Client: The target is a cyclophilin-like domain-containing protein from Bacteroides, possibly just one domain of it.

Target sequence: MAEKQDIPMNQFQIVTDADYVYVEKGNSQGKITAEDLMEQMGLFRKTFTIPAGGQFELPFDSGLITVQNYSQNHDKSVAILYANGRGNVIVSAGTISFFSDVEDKICVINTGDKTKYIIKNRTAKDRAVKVTFIQ

Starting nanobody, numbered sequentially like the target: QVQLVESGGGLVQPGGSLRLSCVASGFTLRDYDMNWFRQAPGKEREFVAGVIWNDGYPYYADSVKGRFTVSRDDAKNTVYLQMNSLKPEDTGVYYCKRIDVKTAESLWGQGTQVTVSS

Structure prediction before any mutation:
Amino acid sequence: MAEKQDIPMNQFQIVTDADYVYVEKGNSQGKITAEDLMEQMGLFRKTFTIPAGGQFELPFDSGLITVQNYSQNHDKSVAILYANGRGNVIVSAGTISFFSDVEDKICVINTGDKTKYIIKNRTAKDRAVKVTFIQ
Amino acid sequence: QVQLVESGGGLVQPGGSLRLSCVASGFTLRDYDMNWFRQAPGKEREFVAGVIWNDGYPYYADSVKGRFTVSRDDAKNTVYLQMNSLKPEDTGVYYCKRIDVKTAESLWGQGTQVTVSS
Repeated sequence: MAEKQDIPMNQFQIVTDADYVYVEKGNSQGKITAEDLMEQMGLFRKTFTIPAGGQFELPFDSGLITVQNYSQNHDKSVAILYANGRGNVIVSAGTISFFSDVEDKICVINTGDKTKYIIKNRTAKDRAVKVTFIQ
Repeated sequence: QVQLVESGGGLVQPGGSLRLSCVASGFTLRDYDMNWFRQAPGKEREFVAGVIWNDGYPYYADSVKGRFTVSRDDAKNTVYLQMNSLKPEDTGVYYCKRIDVKTAESLWGQGTQVTVSS
């Protein structure tokens, strides 16, 4: 019968990427995905595509957001999002709409008070975006 | 050389489950956004679910959220769509789609038929 052996901490590899992070809380031990840890810290940052007519649920209901539209080669926008679906646009971009569902744009809206924001592609083409959202 | 092959479709009763597979050839799957689309007869293709390149973060259309799970196995270069609590409205041809995150250029698979009928 094979027994599991603990690895001393001085034998751990130092890594630059991980699927999980080891955590302890009191006497309990566990793991959390790197993604879940980032979201608990109020951080979201991803480069991805949103298909034509598609949408993506963002992890927060408020905060500072930057949206860059790689598909149209340059547009970058910055806004403060409140939990009530309103906020302030700090840097506007012609291809991006905040707080309103607008035809032919990438739209950043929520669907109710204290709900998570969504990013919705109202254009006829797949769009590549980079999103940074800090709660 | 570069292709996507879907499989796992079939006939299933309402409330049933199916697992679709999309095997990628000729490229490393995790370097691209991978999506599932479906097309019902007489309708346009519609987005179902996707995984973001690299970390495999999943996202879904509202109509399937909570019922469908998309996942990726990098070792097998395969994307899966687990479909639970199937409804007649889920009937259609399901397509796997690769999208380049820099250019938004895409590649489609051939599709697999899913029929939900009593």

Consultant: Every structure and binding outcome here comes from computational prediction, and none is measured.

Client: For the first trial, assume V101I is introduced in the binder's CDR3. Is binding predicted to drop?

Consultant: No, it's predicted to stay about level. V101 only grazes the target's T49 and A128, and isoleucine does the same, so the extra carbon seems to add little. The starting design remains the running best.

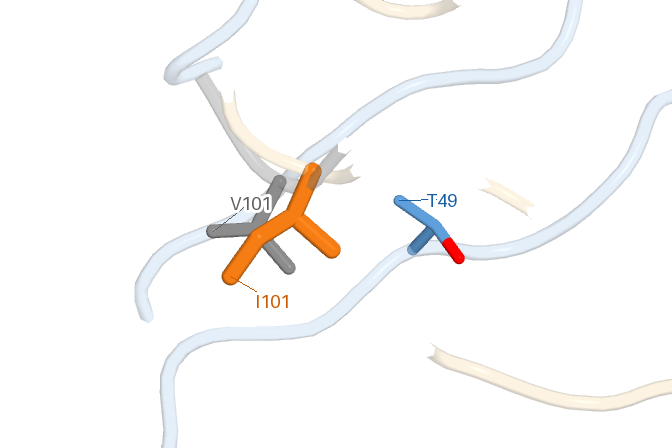
V101I beside the target's T49, with the old side chain gray, the new one orange and target residues blue. Each close-up shows one of several predicted models, with close polar atoms joined by dashes; only those that persist from model to model count as bonds in the text.

Client: Rate I52A in CDR2: helps, hurts, or neutral?

Consultant: It hurts predicted binding badly. I52 rests against the target's F48 and F56, and with alanine no reliable bound arrangement emerges. A lone methyl group probably leaves that aromatic patch uncovered. I52 stays.

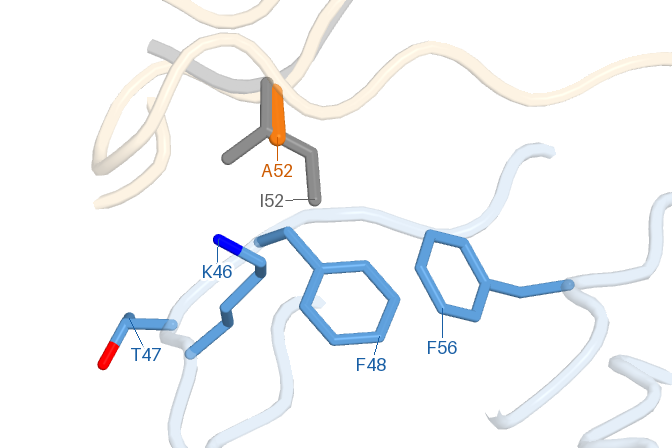
I52A laid onto the earlier pose, near the target's K46, T47, F48 and F56.

Client: How does Y57V, also in CDR2, alter the way the binder recognises the target?

Consultant: Predicted recognition worsens sharply. Y57 lies against the target's E35, K46 and F56 and hydrogen bonds to E39. The valine variant has no convincing placement, plausibly because it lacks both the ring's reach and the hydroxyl.

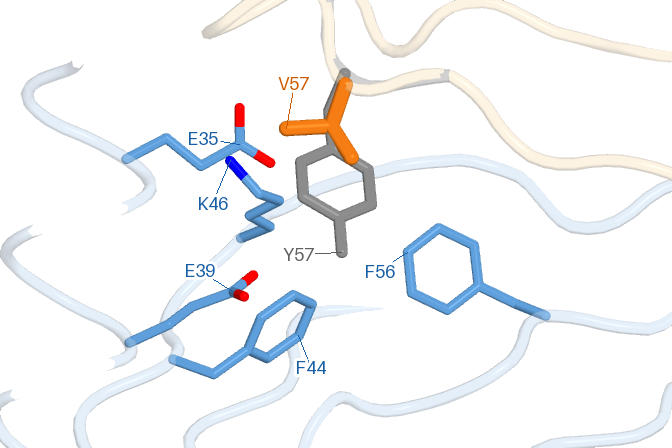
Y57V laid onto the earlier pose, among the target's E35, E39, F44, K46 and F56.

Client: Would you keep the D33Q variant in CDR1 or drop it?

Consultant: Drop it; predicted binding suffers severely. D33 sits against the target's F48 and hydrogen bonds to both the backbone and side chain of T49. Glutamine leaves the docking uncertain. It can form hydrogen bonds too, but this spot may need aspartate's short reach or its charge.

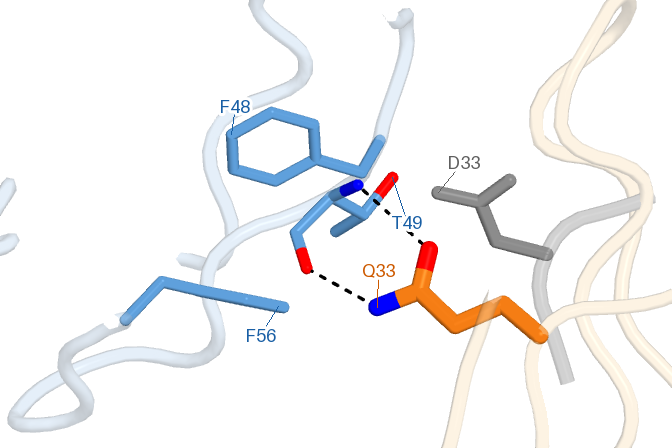
D33Q with the target's F48, T49 and F56.

Client: Assume Y57R is introduced. Is binding predicted to drop?

Consultant: Yes, it's predicted to drop steeply, with no dependable complex. Arginine could in principle pair with the target's E35 or E39, but it would also bring positive charge near K46. Taken with valine, this suggests that tyrosine's aromatic ring matters here.

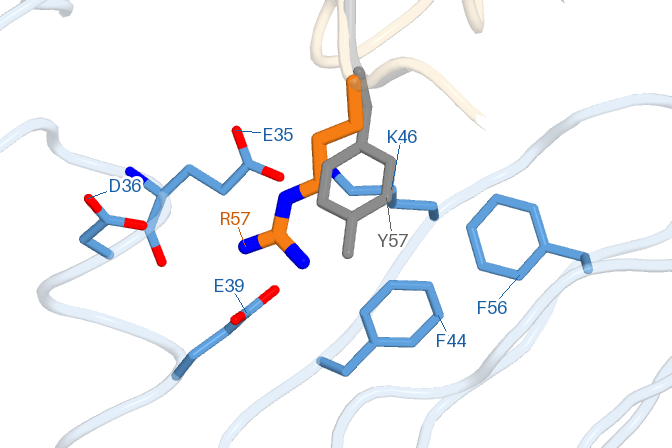
Y57R laid onto the earlier pose, among the target's E35, D36, E39, F44, K46 and F56.

Client: Rate S106G in CDR3: helps, hurts, or neutral?

Consultant: It hurts predicted binding, clearly though not drastically. S106 just brushes the target's D126, and glycine makes no lasting contact. So faint a touch hardly explains the result; glycine may also loosen the loop. Serine stays.

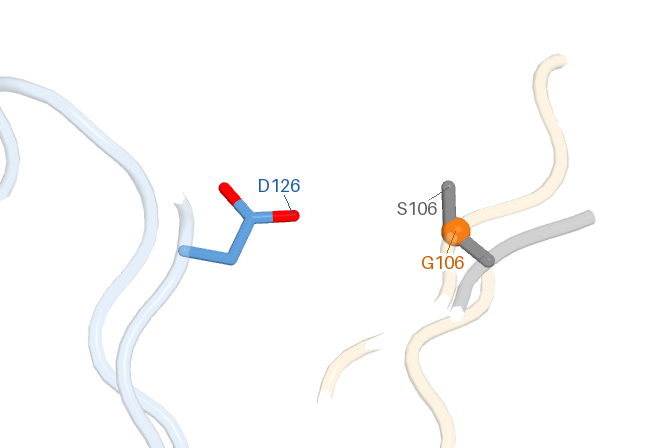
S106G near the target's D126.

Client: How does I99W in CDR3 change recognition?

Consultant: It's predicted to become far worse. I99 nestles against the target's T49, whereas the tryptophan variant finds no credible fit. The large, rigid indole may need more room than this spot offers.

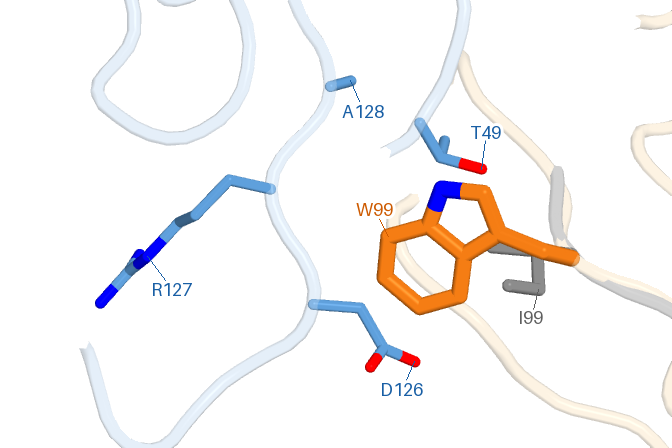
I99W laid onto the earlier pose, beside the target's T49, D126, R127 and A128.

Client: Would you keep or drop D55I in CDR2?

Consultant: Drop it; predicted binding suffers heavily. D55 forms a salt bridge with the target's K46. Isoleucine offers that lysine no opposite charge, which may be why the binder no longer settles into a clear position.

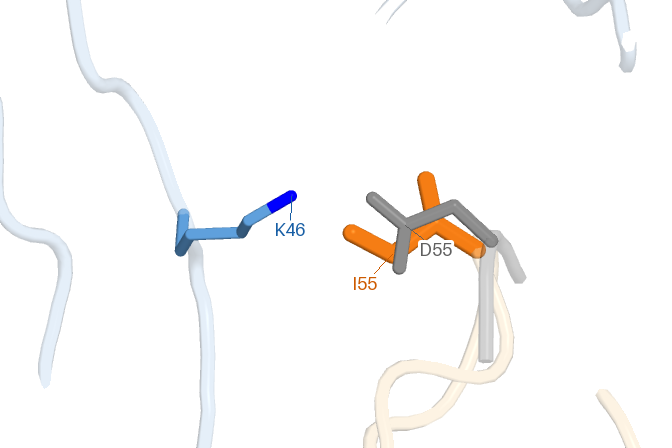
D55I beside the target's K46.

Client: Suppose I99Q goes in. Is binding expected to fall?

Consultant: Yes, it's expected to fall a long way, leaving no trustworthy complex. Glutamine puts a flexible, polar side chain where isoleucine meets the target's T49. Together with tryptophan, it points to a need for a compact hydrophobic shape. The starting design is still the running best.

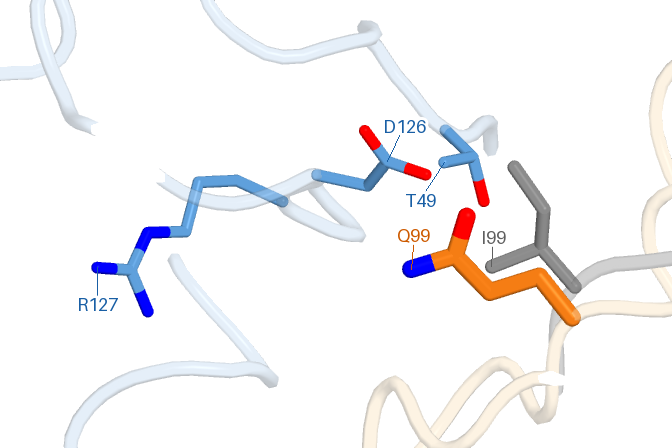
I99Q with the target's T49, D126 and R127.

Client: Rate N35S in CDR1: helps, hurts, or neutral?

Consultant: It helps, with a clear predicted gain. Asparagine and serine both only skim the target's P51, so the direct contact doesn't explain it. Elsewhere, the binder's I52 now meets the target's K46, while its Y59 and I99 reach P51. The smaller residue may let its neighbours settle closer. N35S becomes the running best.

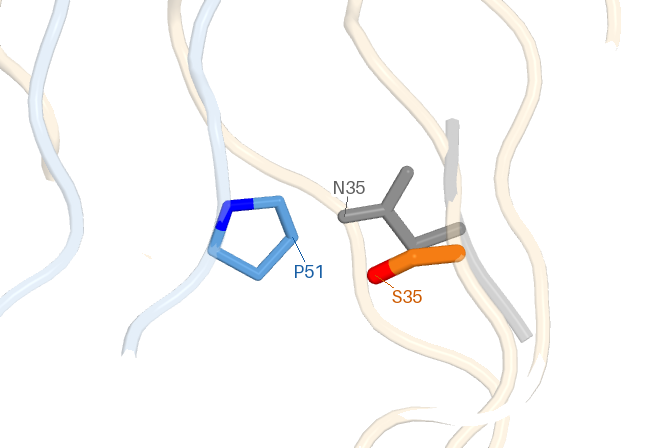
N35S next to the target's P51.

Client: On that background, how does I99V affect recognition?

Consultant: Predicted recognition plainly worsens. In the running best, I99 touches the target's T49, P51 and D126, while valine retains only T49. It does preserve a bound arrangement, unlike tryptophan or glutamine earlier, so its chemistry seems suitable but its reach too short. I99 stays.

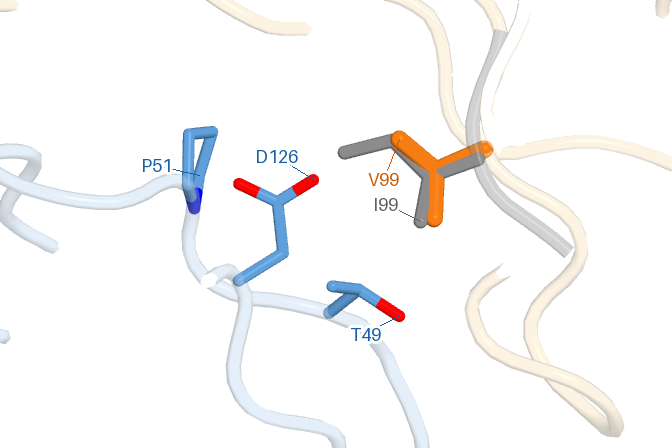
I99V with the target's T49, P51 and D126.

Client: Would you keep K97R in CDR3 or drop it?

Consultant: Drop it; predicted binding suffers greatly. K97 makes a salt bridge with the target's D126. Arginine keeps the positive charge, yet yields no reliable docking. Its broad, flat tip may not fit where lysine's small amine does.

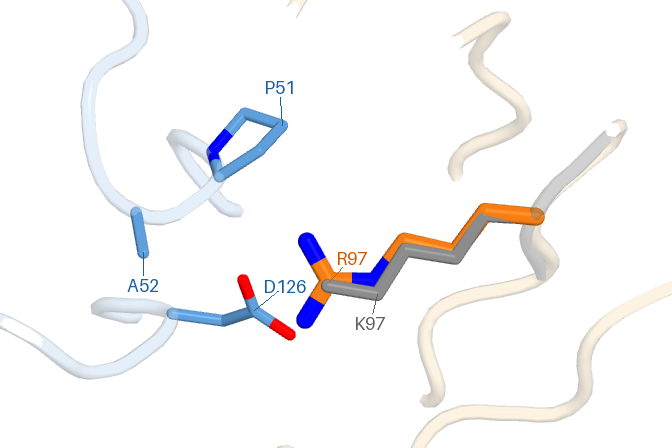
K97R laid onto the earlier pose, near the target's P51, A52 and D126.

Client: Assume I52R is introduced. Is binding predicted to drop?

Consultant: Yes, it's predicted to drop sharply. I52 now lies against the target's K46, F48 and F56, and with arginine the binder's placement becomes doubtful. A long cation probably suits neither the rings nor the lysine. Given alanine's result too, the position seems to need nonpolar bulk.

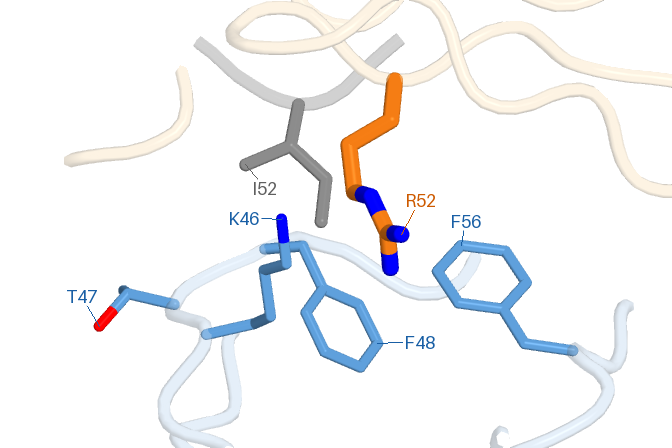
I52R among the target's K46, T47, F48 and F56.

Client: Rate Y59K in CDR2: helps, hurts, or neutral?

Consultant: It hurts, and the predicted loss is large. Y59 leans on the target's P51 and F56 and hydrogen bonds to the backbone of T49. Lysine gives no convincing complex, likely because a thin, charged chain cannot replace a flat face against those rings.

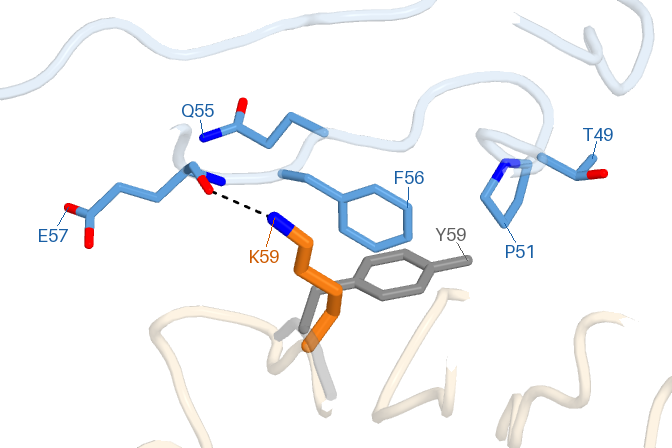
Y59K with the target's T49, P51, Q55, F56 and E57.

Client: How does D33Y alter recognition?

Consultant: Predicted recognition worsens drastically, with no well-defined way to bind. D33 fits against the target's F48 and T49 while hydrogen bonding to the latter. Tyrosine, like glutamine, is longer and uncharged, so it probably cannot reproduce that close polar fit.

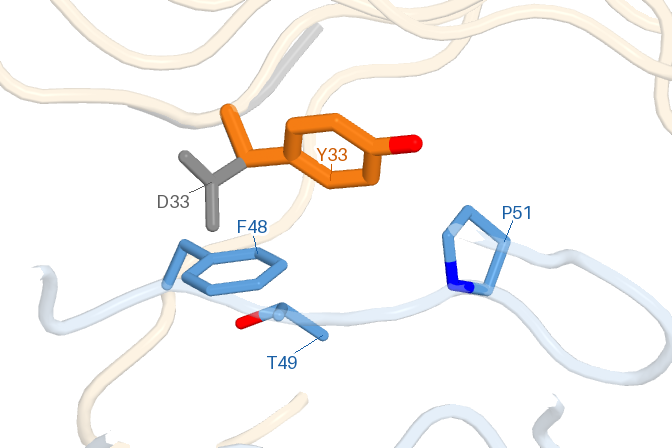
D33Y laid onto the earlier pose, beside the target's F48, T49 and P51.

Client: Would you keep the A104M variant in CDR3 or drop it?

Consultant: Keep it; predicted binding clearly improves. A104 scarcely reaches the target's D126, whereas methionine extends across T49, D126, R127 and A128. Its flexible, nonpolar chain appears to fill space that alanine leaves open. The binder's Y57 also gains the target's F44, and the target's Q55 picks up contact with Y59 and a hydrogen bond to the Y60 backbone. N35S/A104M is now the running best.

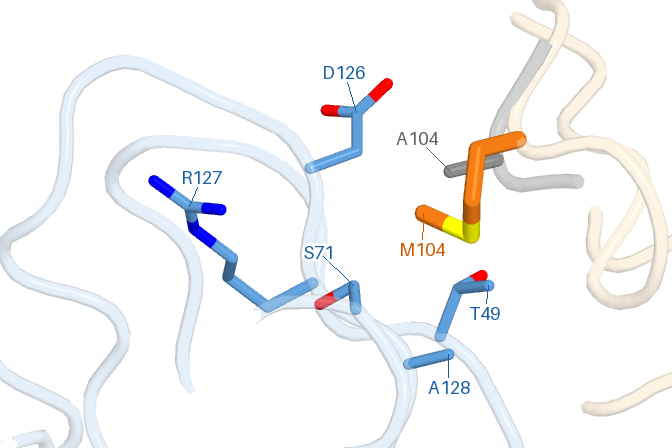
A104M with the target's T49, S71, D126, R127 and A128.

Client: Suppose Y59W is added. Is binding predicted to drop?

Consultant: No, it's predicted to rise clearly. Y59 at this stage contacts the target's P51, Q55 and F56; tryptophan keeps P51 and F56 and trades Q55 for I50. The binder's M104 also reaches the target's S71. In exchange, the binder's F47 leaves the target's G54, and its Y60 and D62 lose their hydrogen bonds to Q55. A broader aromatic face seems to outweigh those losses, which fits the poor result with lysine. Y59W joins the running best.

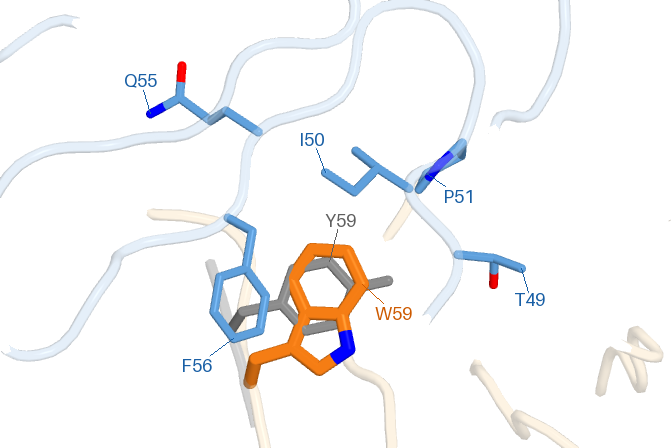
Y59W with the target's T49, I50, P51, Q55 and F56.

Client: Rate D55E: helps, hurts, or neutral?

Consultant: It hurts predicted binding severely, leaving no dependable complex. D55 pairs with the target's K46 while sitting close to the like-charged E35. Glutamate's extra length may misalign the salt bridge or increase that repulsion. Alongside isoleucine, this suggests that both charge and length count.

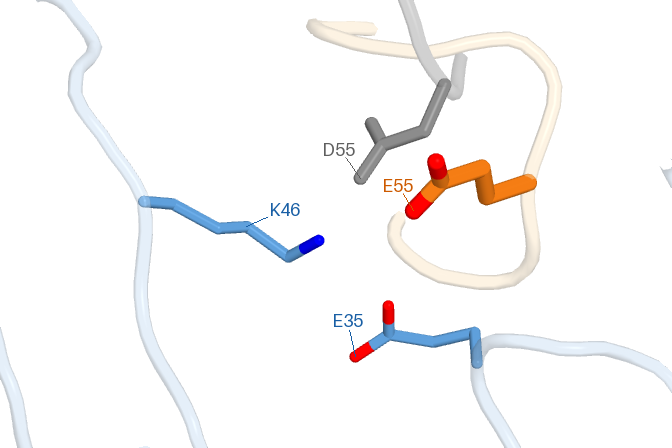
D55E laid onto the earlier pose, near the target's E35 and K46.

Client: Which design comes out best overall?

Consultant: N35S/Y59W/A104M. It is predicted to bind far better than the starting design, and its modelled interface is well defined.

Final sequence: QVQLVESGGGLVQPGGSLRLSCVASGFTLRDYDMSWFRQAPGKEREFVAGVIWNDGYPWYADSVKGRFTVSRDDAKNTVYLQMNSLKPEDTGVYYCKRIDVKTMESLWGQGTQVTVSS

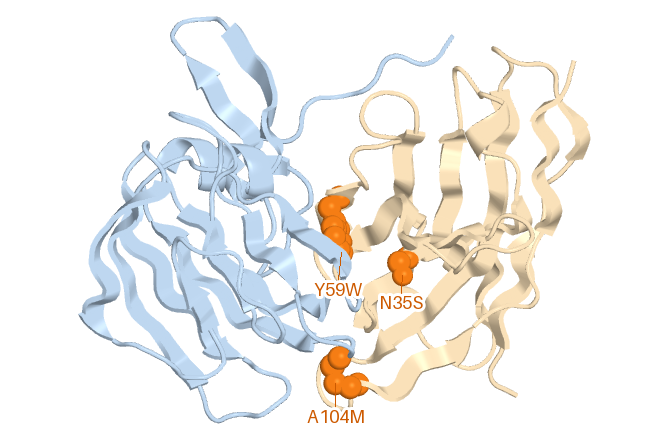
The whole final complex, with the target pale blue, the binder pale orange and the side chains that differ from the start as orange spheres.

Client: What does this target want from a binder?

Consultant: The predictions favor close-fitting cover of the target's strand from K46 to T49, the adjoining I50 and P51, and nearby F56. On the binder, that means a branched hydrophobe at I52 against F48 and F56, tyrosine at 57, and a broad aromatic at 59, where tryptophan does best of those tried. In CDR3, they favor isoleucine at 99 against the target's T49, and methionine at 104 reaching toward D126, R127 and A128. The framework's F37 and F47 also meet the target's P51, though neither is varied here.

The polar anchors appear to need precise geometry: the binder's D33 hydrogen bonding to T49, its D55 pairing with K46, and its K97 pairing with D126. Small serines are favored at binder positions 35 and 106, while 101 accepts valine or isoleucine.

The predictions argue against shrinking the binder's I52, Y57 or I99, placing positive charges at 52, 57 or 59, putting a bulky or polar residue at 99, or using glycine at 106. They also disfavor replacing the charged anchors, even with a residue of the same charge, as D55E and K97R show.